# Substitutions in a helical minibinder against a bacterial Aha1-like protein

The target was a bacterial protein containing an Activator of Hsp90 ATPase homologue 1/2-like C-terminal domain.

Target sequence: MSGDGIVIDRSRNTVHISRTYAATVDRAWWAWTDAEAIAKWWGPRGWAATVYEMDVRPGGRWRFEIAPVDGSAAPVRGLATYKVVVVEAELAYDDTFADEAWQPDGTASFPTEVSFTSTEAGCRVEVAARFPDGEALRQAVELQMAQGYAEALDRLDNLLETT

Starting minibinder, 90 residues: SDENKEFEEMYEILVLRFVAILVAARKLWDSASEEKRQKVLDKSEEIKQALKNFFNDVFEDAAPTEEINRMVISISIMIDELLRLVKEMQ

The two are predicted to dock like this:
Amino acid sequence: MSGDGIVIDRSRNTVHISRTYAATVDRAWWAWTDAEAIAKWWGPRGWAATVYEMDVRPGGRWRFEIAPVDGSAAPVRGLATYKVVVVEAELAYDDTFADEAWQPDGTASFPTEVSFTSTEAGCRVEVAARFPDGEALRQAVELQMAQGYAEALDRLDNLLETT
Amino acid sequence: SDENKEFEEMYEILVLRFVAILVAARKLWDSASEEKRQKVLDKSEEIKQALKNFFNDVFEDAAPTEEINRMVISISIMIDELLRLVKEMQ
Repeated sequence: MSGDGIVIDRSRNTVHISRTYAATVDRAWWAWTDAEAIAKWWGPRGWAATVYEMDVRPGGRWRFEIAPVDGSAAPVRGLATYKVVVVEAELAYDDTFADEAWQPDGTASFPTEVSFTSTEAGCRVEVAARFPDGEALRQAVELQMAQGYAEALDRLDNLLETT
Repeated sequence: SDENKEFEEMYEILVLRFVAILVAARKLWDSASEEKRQKVLDKSEEIKQALKNFFNDVFEDAAPTEEINRMVISISIMIDELLRLVKEMQ
């Protein structure tokens, strides 16, 4: 279906995903930068998603947590630090997992860039997630991680259609 | 199916978390004892197989939602254990 929107760049250890939406750029930007909006489409619906902090400016932090509602597993925490913020055009951030004290858990960082482009029919959103090394990318590709990434962006389409 | 779409994003998060832990393991590998290396290898192979089974049940074949949620919980617990094992390599 949307396999043409996924490109694996092994020379730069990067997964590129592109999606076109009927919504305008300002709506896609809102979905990526508003804490209530992003909680509706980022992360799994079967788990509680909480945005603890979302300061969308260079040096600002985005802290989120997903947890099973019944407590059957420990929360998974994400911590991102924004590097570039160009309104309705570009986000760049370093993405990592965090521990119980909201410190990086010491595993890996995934520099991520998101670009927003106006089109005649709406907008295009392009995500580029860089893996720490070629082996990390190879392992993610072997496990078909890019498919799951694409499905998250399909949830964004649903949000934009209904709001 | 639509019931199972809510777990497809969880697959991505689990894989990304697993891969991030393996990055840390490789950085610590040369200084770790053979016993600690073997524990990490065994757990990581268990997780990899569980992720492949989850992928098949969610993306390519429908399973009851309750079963899929239990798979997600089980894998998340195993990934937490892997992180603990890798931190013990330090």

The site combined a hydrophobic surface, including target Trp42, Phe97, Phe110, Phe131, Leu143, Met145 and Tyr149, with charged target residues such as Arg45, Asp133, Glu142 and Arg155. The binder laid helix 1 along it, with helix 2 beside target Leu143 and helix 3 beside target Trp47. Every structure and every effect on binding described here came from computation, not experiment.

## 1. E8L/A24K

In binder helix 1, Glu8 sat against the like-charged target Glu151, and Ala24 rested on target Thr107. Think of E8L/A24K as a large predicted downgrade to binding. The candidate could not be placed reliably on the target, so the starting design remained the parent sequence. Lysine may have been too long for the space by Thr107, but neither substitution was tried alone.

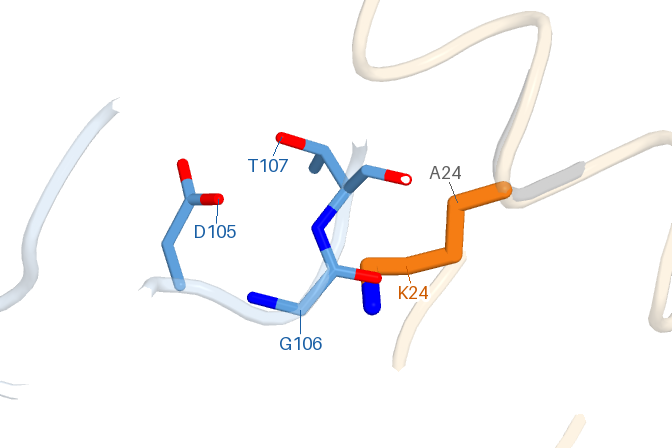
A24K overlaid on the parent's pose, with the old side chain gray, the new one orange, and target Asp105, Gly106 and Thr107 blue. Each close-up shows one of several predicted models, with close polar atoms joined by dashes; some don't hold up in repeat predictions, and the text doesn't count them.

## 2. E12V

Binder Glu12, in helix 1, lay against target Met145, Gly148 and Tyr149. Judged against the parent sequence, the E12V candidate's predicted hold on the target was firmer. Valine kept the same partners, while nearby packing shifted and binder Glu9 reached target Trp42. Burying a carboxylate without a countercharge is costly, so a compact nonpolar side chain probably suited this patch better. E12V was carried forward.

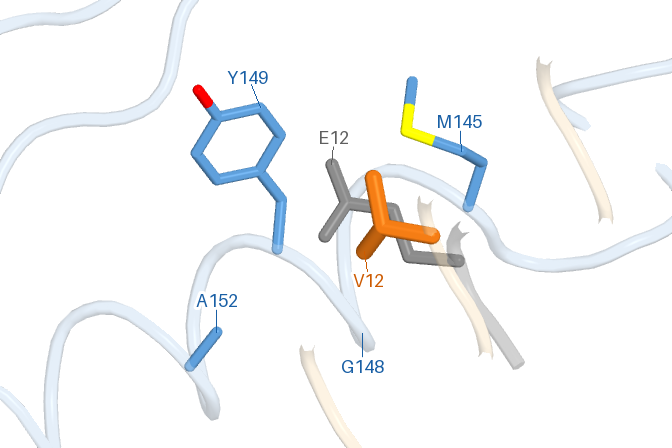
E12V with target Met145, Gly148, Tyr149 and Ala152.

## 3. V19F/I77Y

Binder Val19, in helix 1, nestled among target Phe131, Ala136, Gln139 and Ala140, while Ile77, in helix 3, grazed target Ser72 and Ala73. Relative to the parent sequence, V19F/I77Y was predicted to bind far worse. No dependable binding mode emerged, and the pair was dropped. Crowding at the enclosed position 19 seemed the likelier cause, although the tyrosine could have contributed.

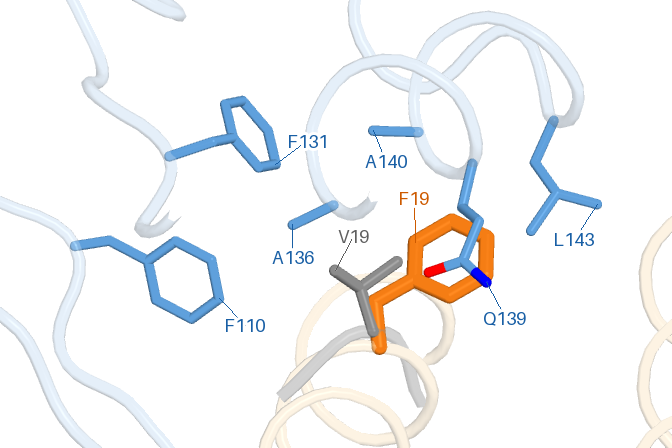
V19F overlaid on the parent's pose, with target Phe110, Phe131, Ala136, Gln139, Ala140 and Leu143.

## 4. I21T

Binder Ile21, in helix 1, only brushed target Thr107. When I21T was introduced into the parent sequence, predicted binding was left essentially unchanged. Threonine made the same glancing contact, suggesting that the interface drew little from a hydrophobic group here. The parent kept isoleucine.

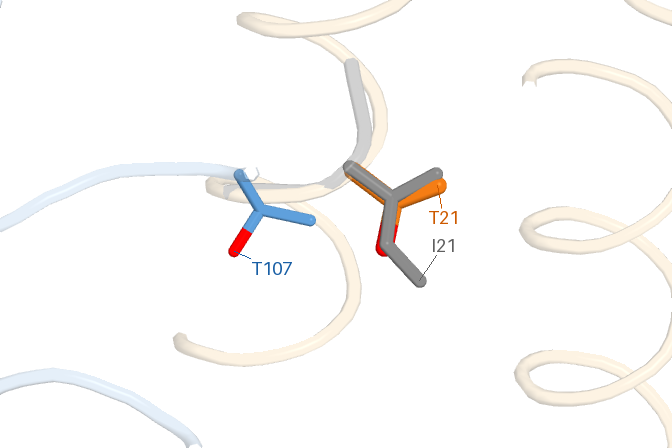
I21T beside target Thr107.

## 5. I77V

Binder Ile77 lay at the fringe of the site, just reaching target Ser72 and Ala73. The I77V candidate's computed binding paralleled that of the parent sequence. Valine touched that loop just as lightly, so the missing carbon apparently mattered little. Elsewhere, binder Glu3 gained a salt bridge to target Arg45 and binder Lys5 met target Arg155, without evident benefit. I77V was not retained.

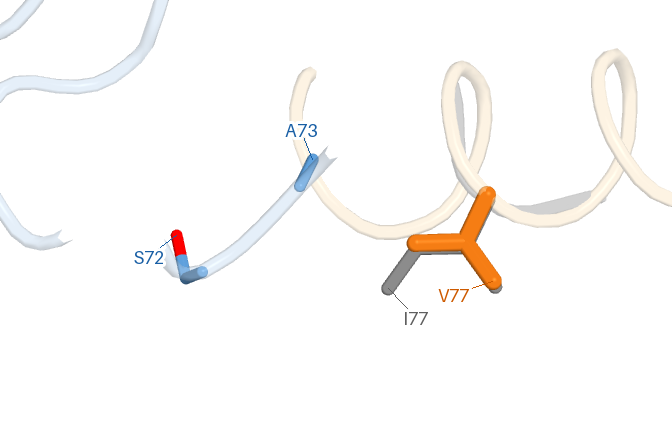
I77V beside target Ser72 and Ala73.

## 6. K27E

Binder Lys27, late in helix 1, made marginal contact with target Thr107. This charge reversal is best thought of as neutral for predicted binding. Glutamate found no lasting partner, and the salt bridge to target Arg155 passed from binder Glu9 to Glu8. Position 27 was probably too peripheral for its charge to count, and lysine stayed.

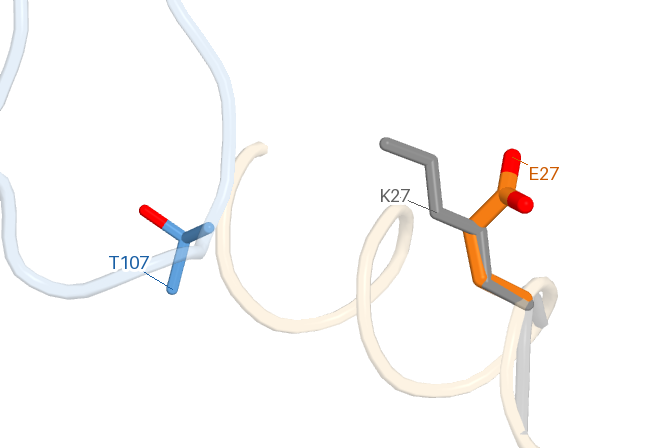
K27E near target Thr107.

## 7. E3W/L22N

In binder helix 1, Glu3 made a backbone hydrogen bond to target Arg45, and Leu22 leaned on target Gln139. Against the parent sequence, the E3W/L22N candidate's modelled hold was neither firmer nor looser. Trp3 had no persistent contact, while Asn22 still met Gln139, although binder Arg26 lost its hydrogen bond to that residue. A polar neighbour like glutamine could plausibly accommodate either leucine or an amide. Neither substitution was kept.

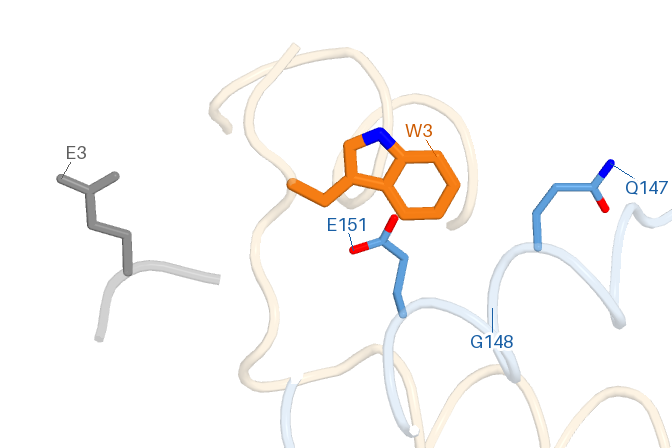
E3W, with the parent binder overlaid on the new pose and target Gln147, Gly148 and Glu151 drawn.

## 8. E6D/K52Y

Binder Glu6, in helix 1, formed a salt bridge with target Arg45, hydrogen-bonded to its backbone and touched target Arg155. Binder Lys52, in helix 2, paired with target Glu142 and lay against Leu143. E6D/K52Y was expected to bind about as well as the parent sequence.

The shorter Asp6 kept the salt bridge but lost the hydrogen bond. Tyr52 hydrogen-bonded to Glu142 and stayed against Leu143, while binder Lys48 lost its own bridge to Glu142. Each replacement seems to have preserved enough of the old role, but the parent stood.

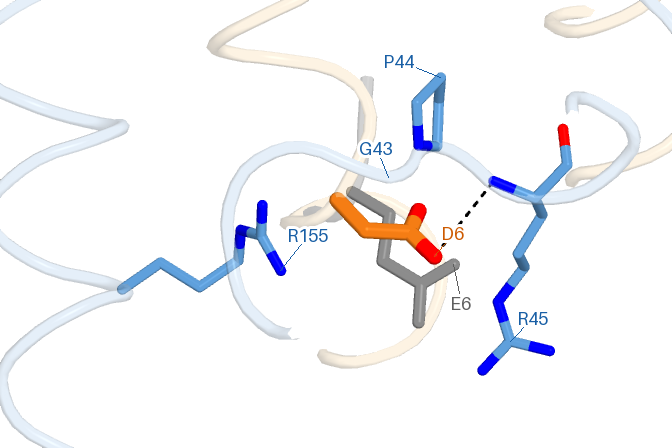
E6D with target Gly43, Pro44, Arg45 and Arg155.

## 9. V19W

This candidate changed only binder Val19, seated against target Phe131, Ala136, Gln139 and Ala140. When V19W entered the parent sequence, predicted binding declined sharply. There was no trustworthy pose from which to read contacts, but the indole was probably too large for a recess that fitted valine. That reading also fits V19F/I77Y, the other candidate with an aromatic ring here. Valine stayed.

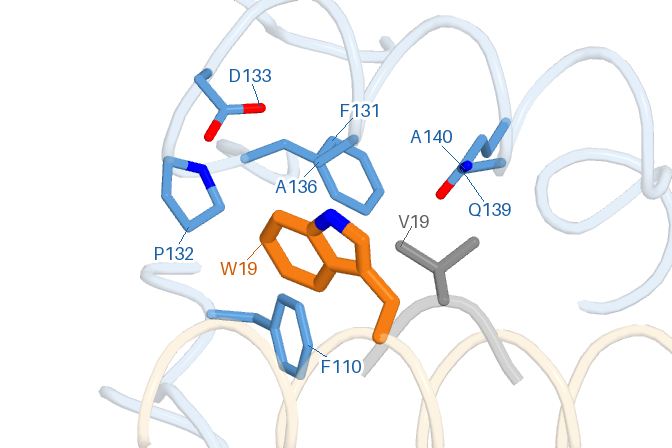
V19W with target residues including Phe110, Phe131, Ala136, Gln139 and Ala140.

## 10. S1D

Ser1, at the binder's N-terminus, had no stable contact with the target. S1D can be regarded as a neutral substitution for computed binding. Aspartate likewise engaged nothing, presumably leaving its charge in solvent. Elsewhere, binder Phe7 met target Arg45 and binder Asn69 lost a hydrogen bond to target Trp47. S1D was not adopted.

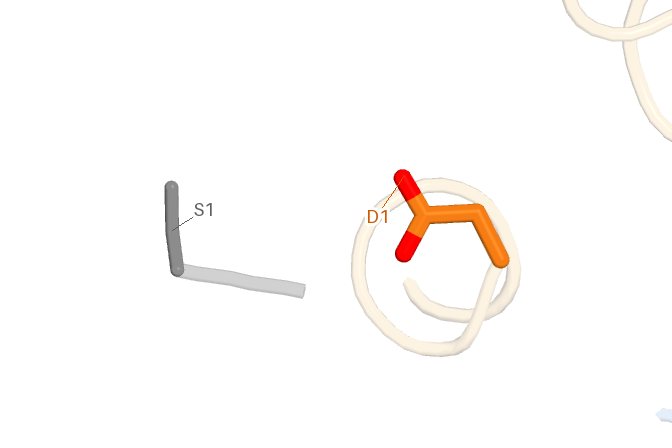
S1D, with the parent binder overlaid on the new pose and no target residue near enough to draw.

## 11. R17W

Binder Arg17, midway along helix 1, lay across target Val76 and Phe97. Compared with the parent sequence, the R17W candidate's predicted grip was much looser. Tryptophan touched the same residues, but binder Glu6 lost its salt bridge to target Arg45, and binder Glu9 and Val19 lost contact with target Ala152 and Phe131, respectively.

The local contacts did not explain the drop. Possibly the rigid ring, unable to bend as arginine does, disturbed the seating of the whole helix. The parent kept arginine.

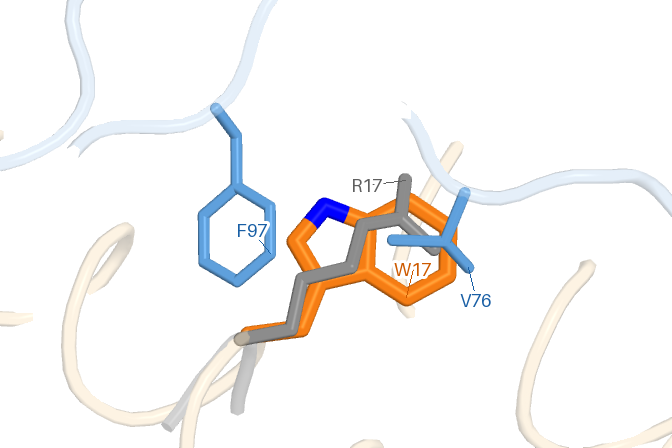
R17W with target Val76 and Phe97.

## 12. K48R

Binder Lys48, in helix 2, formed a salt bridge with target Glu142. Relative to the parent sequence, K48R was predicted to bind much the same. Arginine kept the positive charge but lost the bridge, only skimming target Leu143. That ion pair was probably worth little, as is common where water competes for both charges. K48R was set aside.

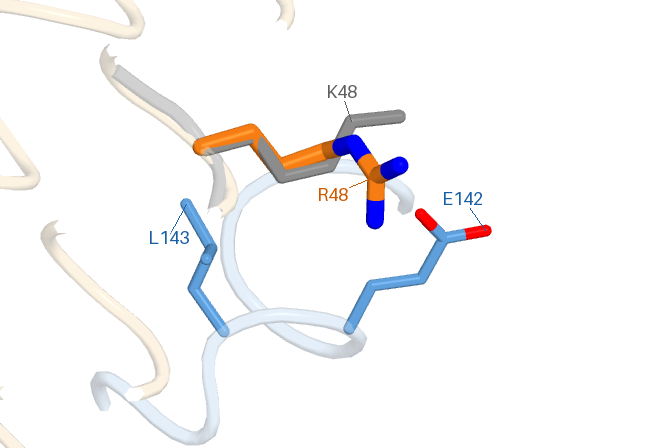
K48R near target Glu142 and Leu143.

## 13. E3W

Binder Glu3, with its backbone hydrogen bond to target Arg45, was now replaced on its own. Introducing E3W into the parent sequence left modelled binding essentially unchanged. As in candidate 7, tryptophan settled on no target residue, suggesting that the hydrogen bond was dispensable and that the ring had nowhere useful to go. Glutamate remained.

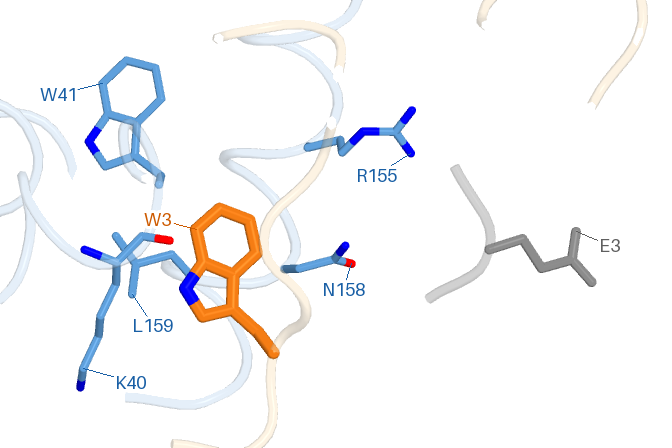
E3W, with the parent binder overlaid on the new pose and target Lys40, Trp41, Arg155, Asn158 and Leu159 drawn.

## 14. R17S/S76F

Binder Arg17 rested on target Val76 and Phe97, while binder Ser76, in helix 3, lightly touched target Trp47, Ala73, Ala74 and Val76. In predicted binding, R17S/S76F underperformed the parent sequence by a wide margin. It gave no convincing bound arrangement and was discarded. Serine may have removed useful packing at position 17, or phenylalanine may have crowded the target near helix 3; the two effects could not be separated.

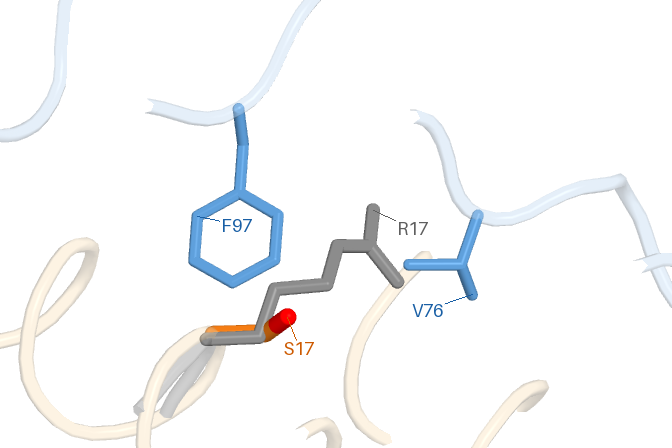
R17S overlaid on the parent's pose, with target Val76 and Phe97.

## 15. E9M/F59M

Binder Glu9, in helix 1, lay against target Trp41, Trp42 and Ala152 and formed a salt bridge with target Arg155. Binder Phe59, in helix 2, touched target Gly148 and Glu151. When E9M/F59M was introduced into the parent sequence, predicted binding improved.

Met9 gave up Arg155, kept the tryptophans and Ala152, and reached target Tyr149. Met59 retained only Glu151, and binder Val19 exchanged target Ala140 for Phe110. A flexible thioether suits aromatic surroundings, so better nonpolar packing at position 9 may have outweighed the lost salt bridge. Neither substitution was tested alone, however, and the credit belongs to the pair. Both were carried forward.

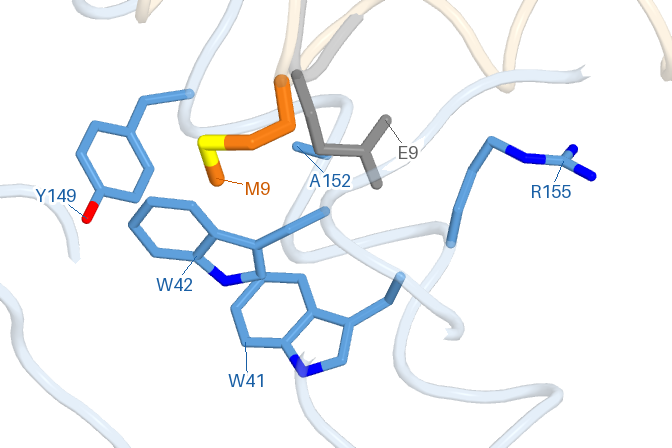
E9M with target Trp41, Trp42, Tyr149, Ala152 and Arg155.

## 16. V72L

Binder Val72, in helix 3, sat against target Trp47. Think of V72L as neutral for predicted binding. Leucine met the same ring, and neighbouring binder Ile73 picked up target Pro68. Either aliphatic side chain apparently covered the tryptophan adequately, and the parent sequence kept valine.

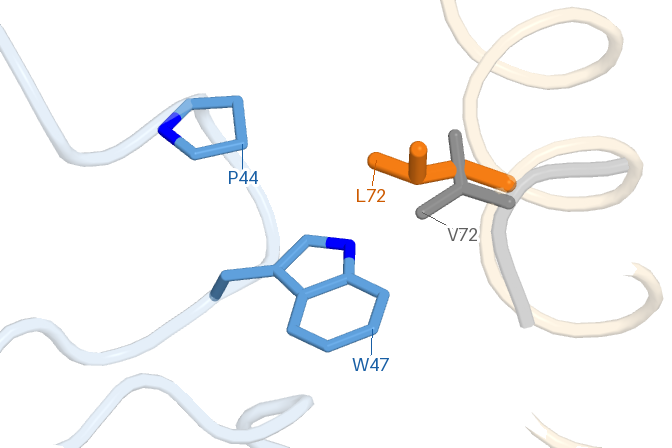
V72L with target Pro44 and Trp47.

## 17. D2E

Binder Asp2, at the start of helix 1, had no consistent target partner. Judged against the parent sequence, the D2E candidate's computed hold was neither tighter nor weaker. The longer glutamate just reached target Asn158, probably too lightly to matter. D2E was not kept.

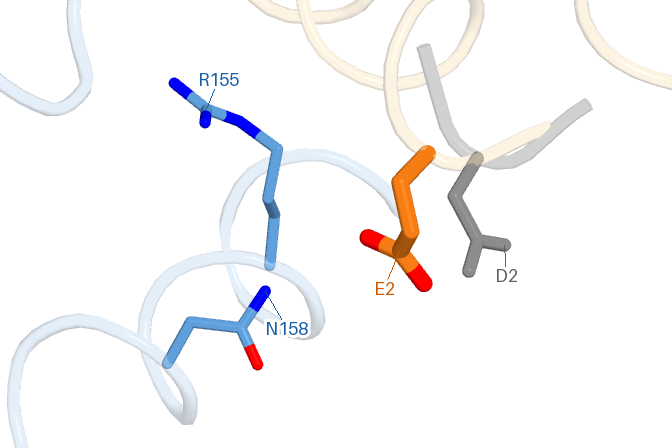
D2E near target Arg155 and Asn158.

## The resulting design

The best design was candidate 15, carrying E9M/E12V/F59M, and it was predicted to bind far better than the start.

Final sequence: SDENKEFEMMYVILVLRFVAILVAARKLWDSASEEKRQKVLDKSEEIKQALKNFFNDVMEDAAPTEEINRMVISISIMIDELLRLVKEMQ

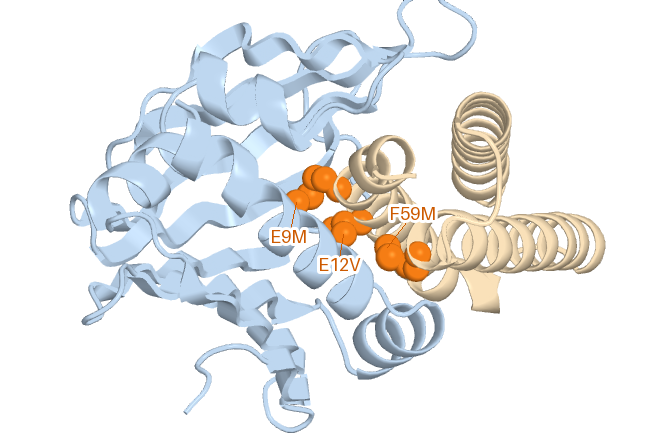
The final complex, with the target pale blue, the binder pale orange and the E9M/E12V/F59M side chains as orange spheres.

## What this target wants from a binder

The predictions favored a largely nonpolar face along binder helix 1. Position 12 did better with valine than glutamate against target Met145, Gly148 and Tyr149, the only gain traced to a single substitution. Methionine at position 9, among target Trp41, Trp42 and Tyr149, was favored together with methionine at 59. Binder Met10, Ile13, Val15, Leu16, Phe18, Ala20 and Val23 extended this face, though their roles rest on modelled contacts alone.

Around that core, the preferred design placed an acid at binder position 6 beside target Arg45, binder Arg26 beside target Asp133, and an aliphatic side chain at binder position 72 on target Trp47. The edges were forgiving: the substitutions tried at binder positions 1, 2, 3, 21, 22, 27, 48 and 52 made little predicted difference.

The predictions argued most clearly against tryptophan at binder positions 17 and 19, favoring the long, flexible arginine at 17 and the compact valine at 19. E8L/A24K, V19F/I77Y and R17S/S76F were also strongly disfavored as pairs. Overall, they favored covering the target's hydrophobic surface with modestly sized nonpolar side chains, keeping acids at its rim and avoiding new bulky rings in the middle of helix 1.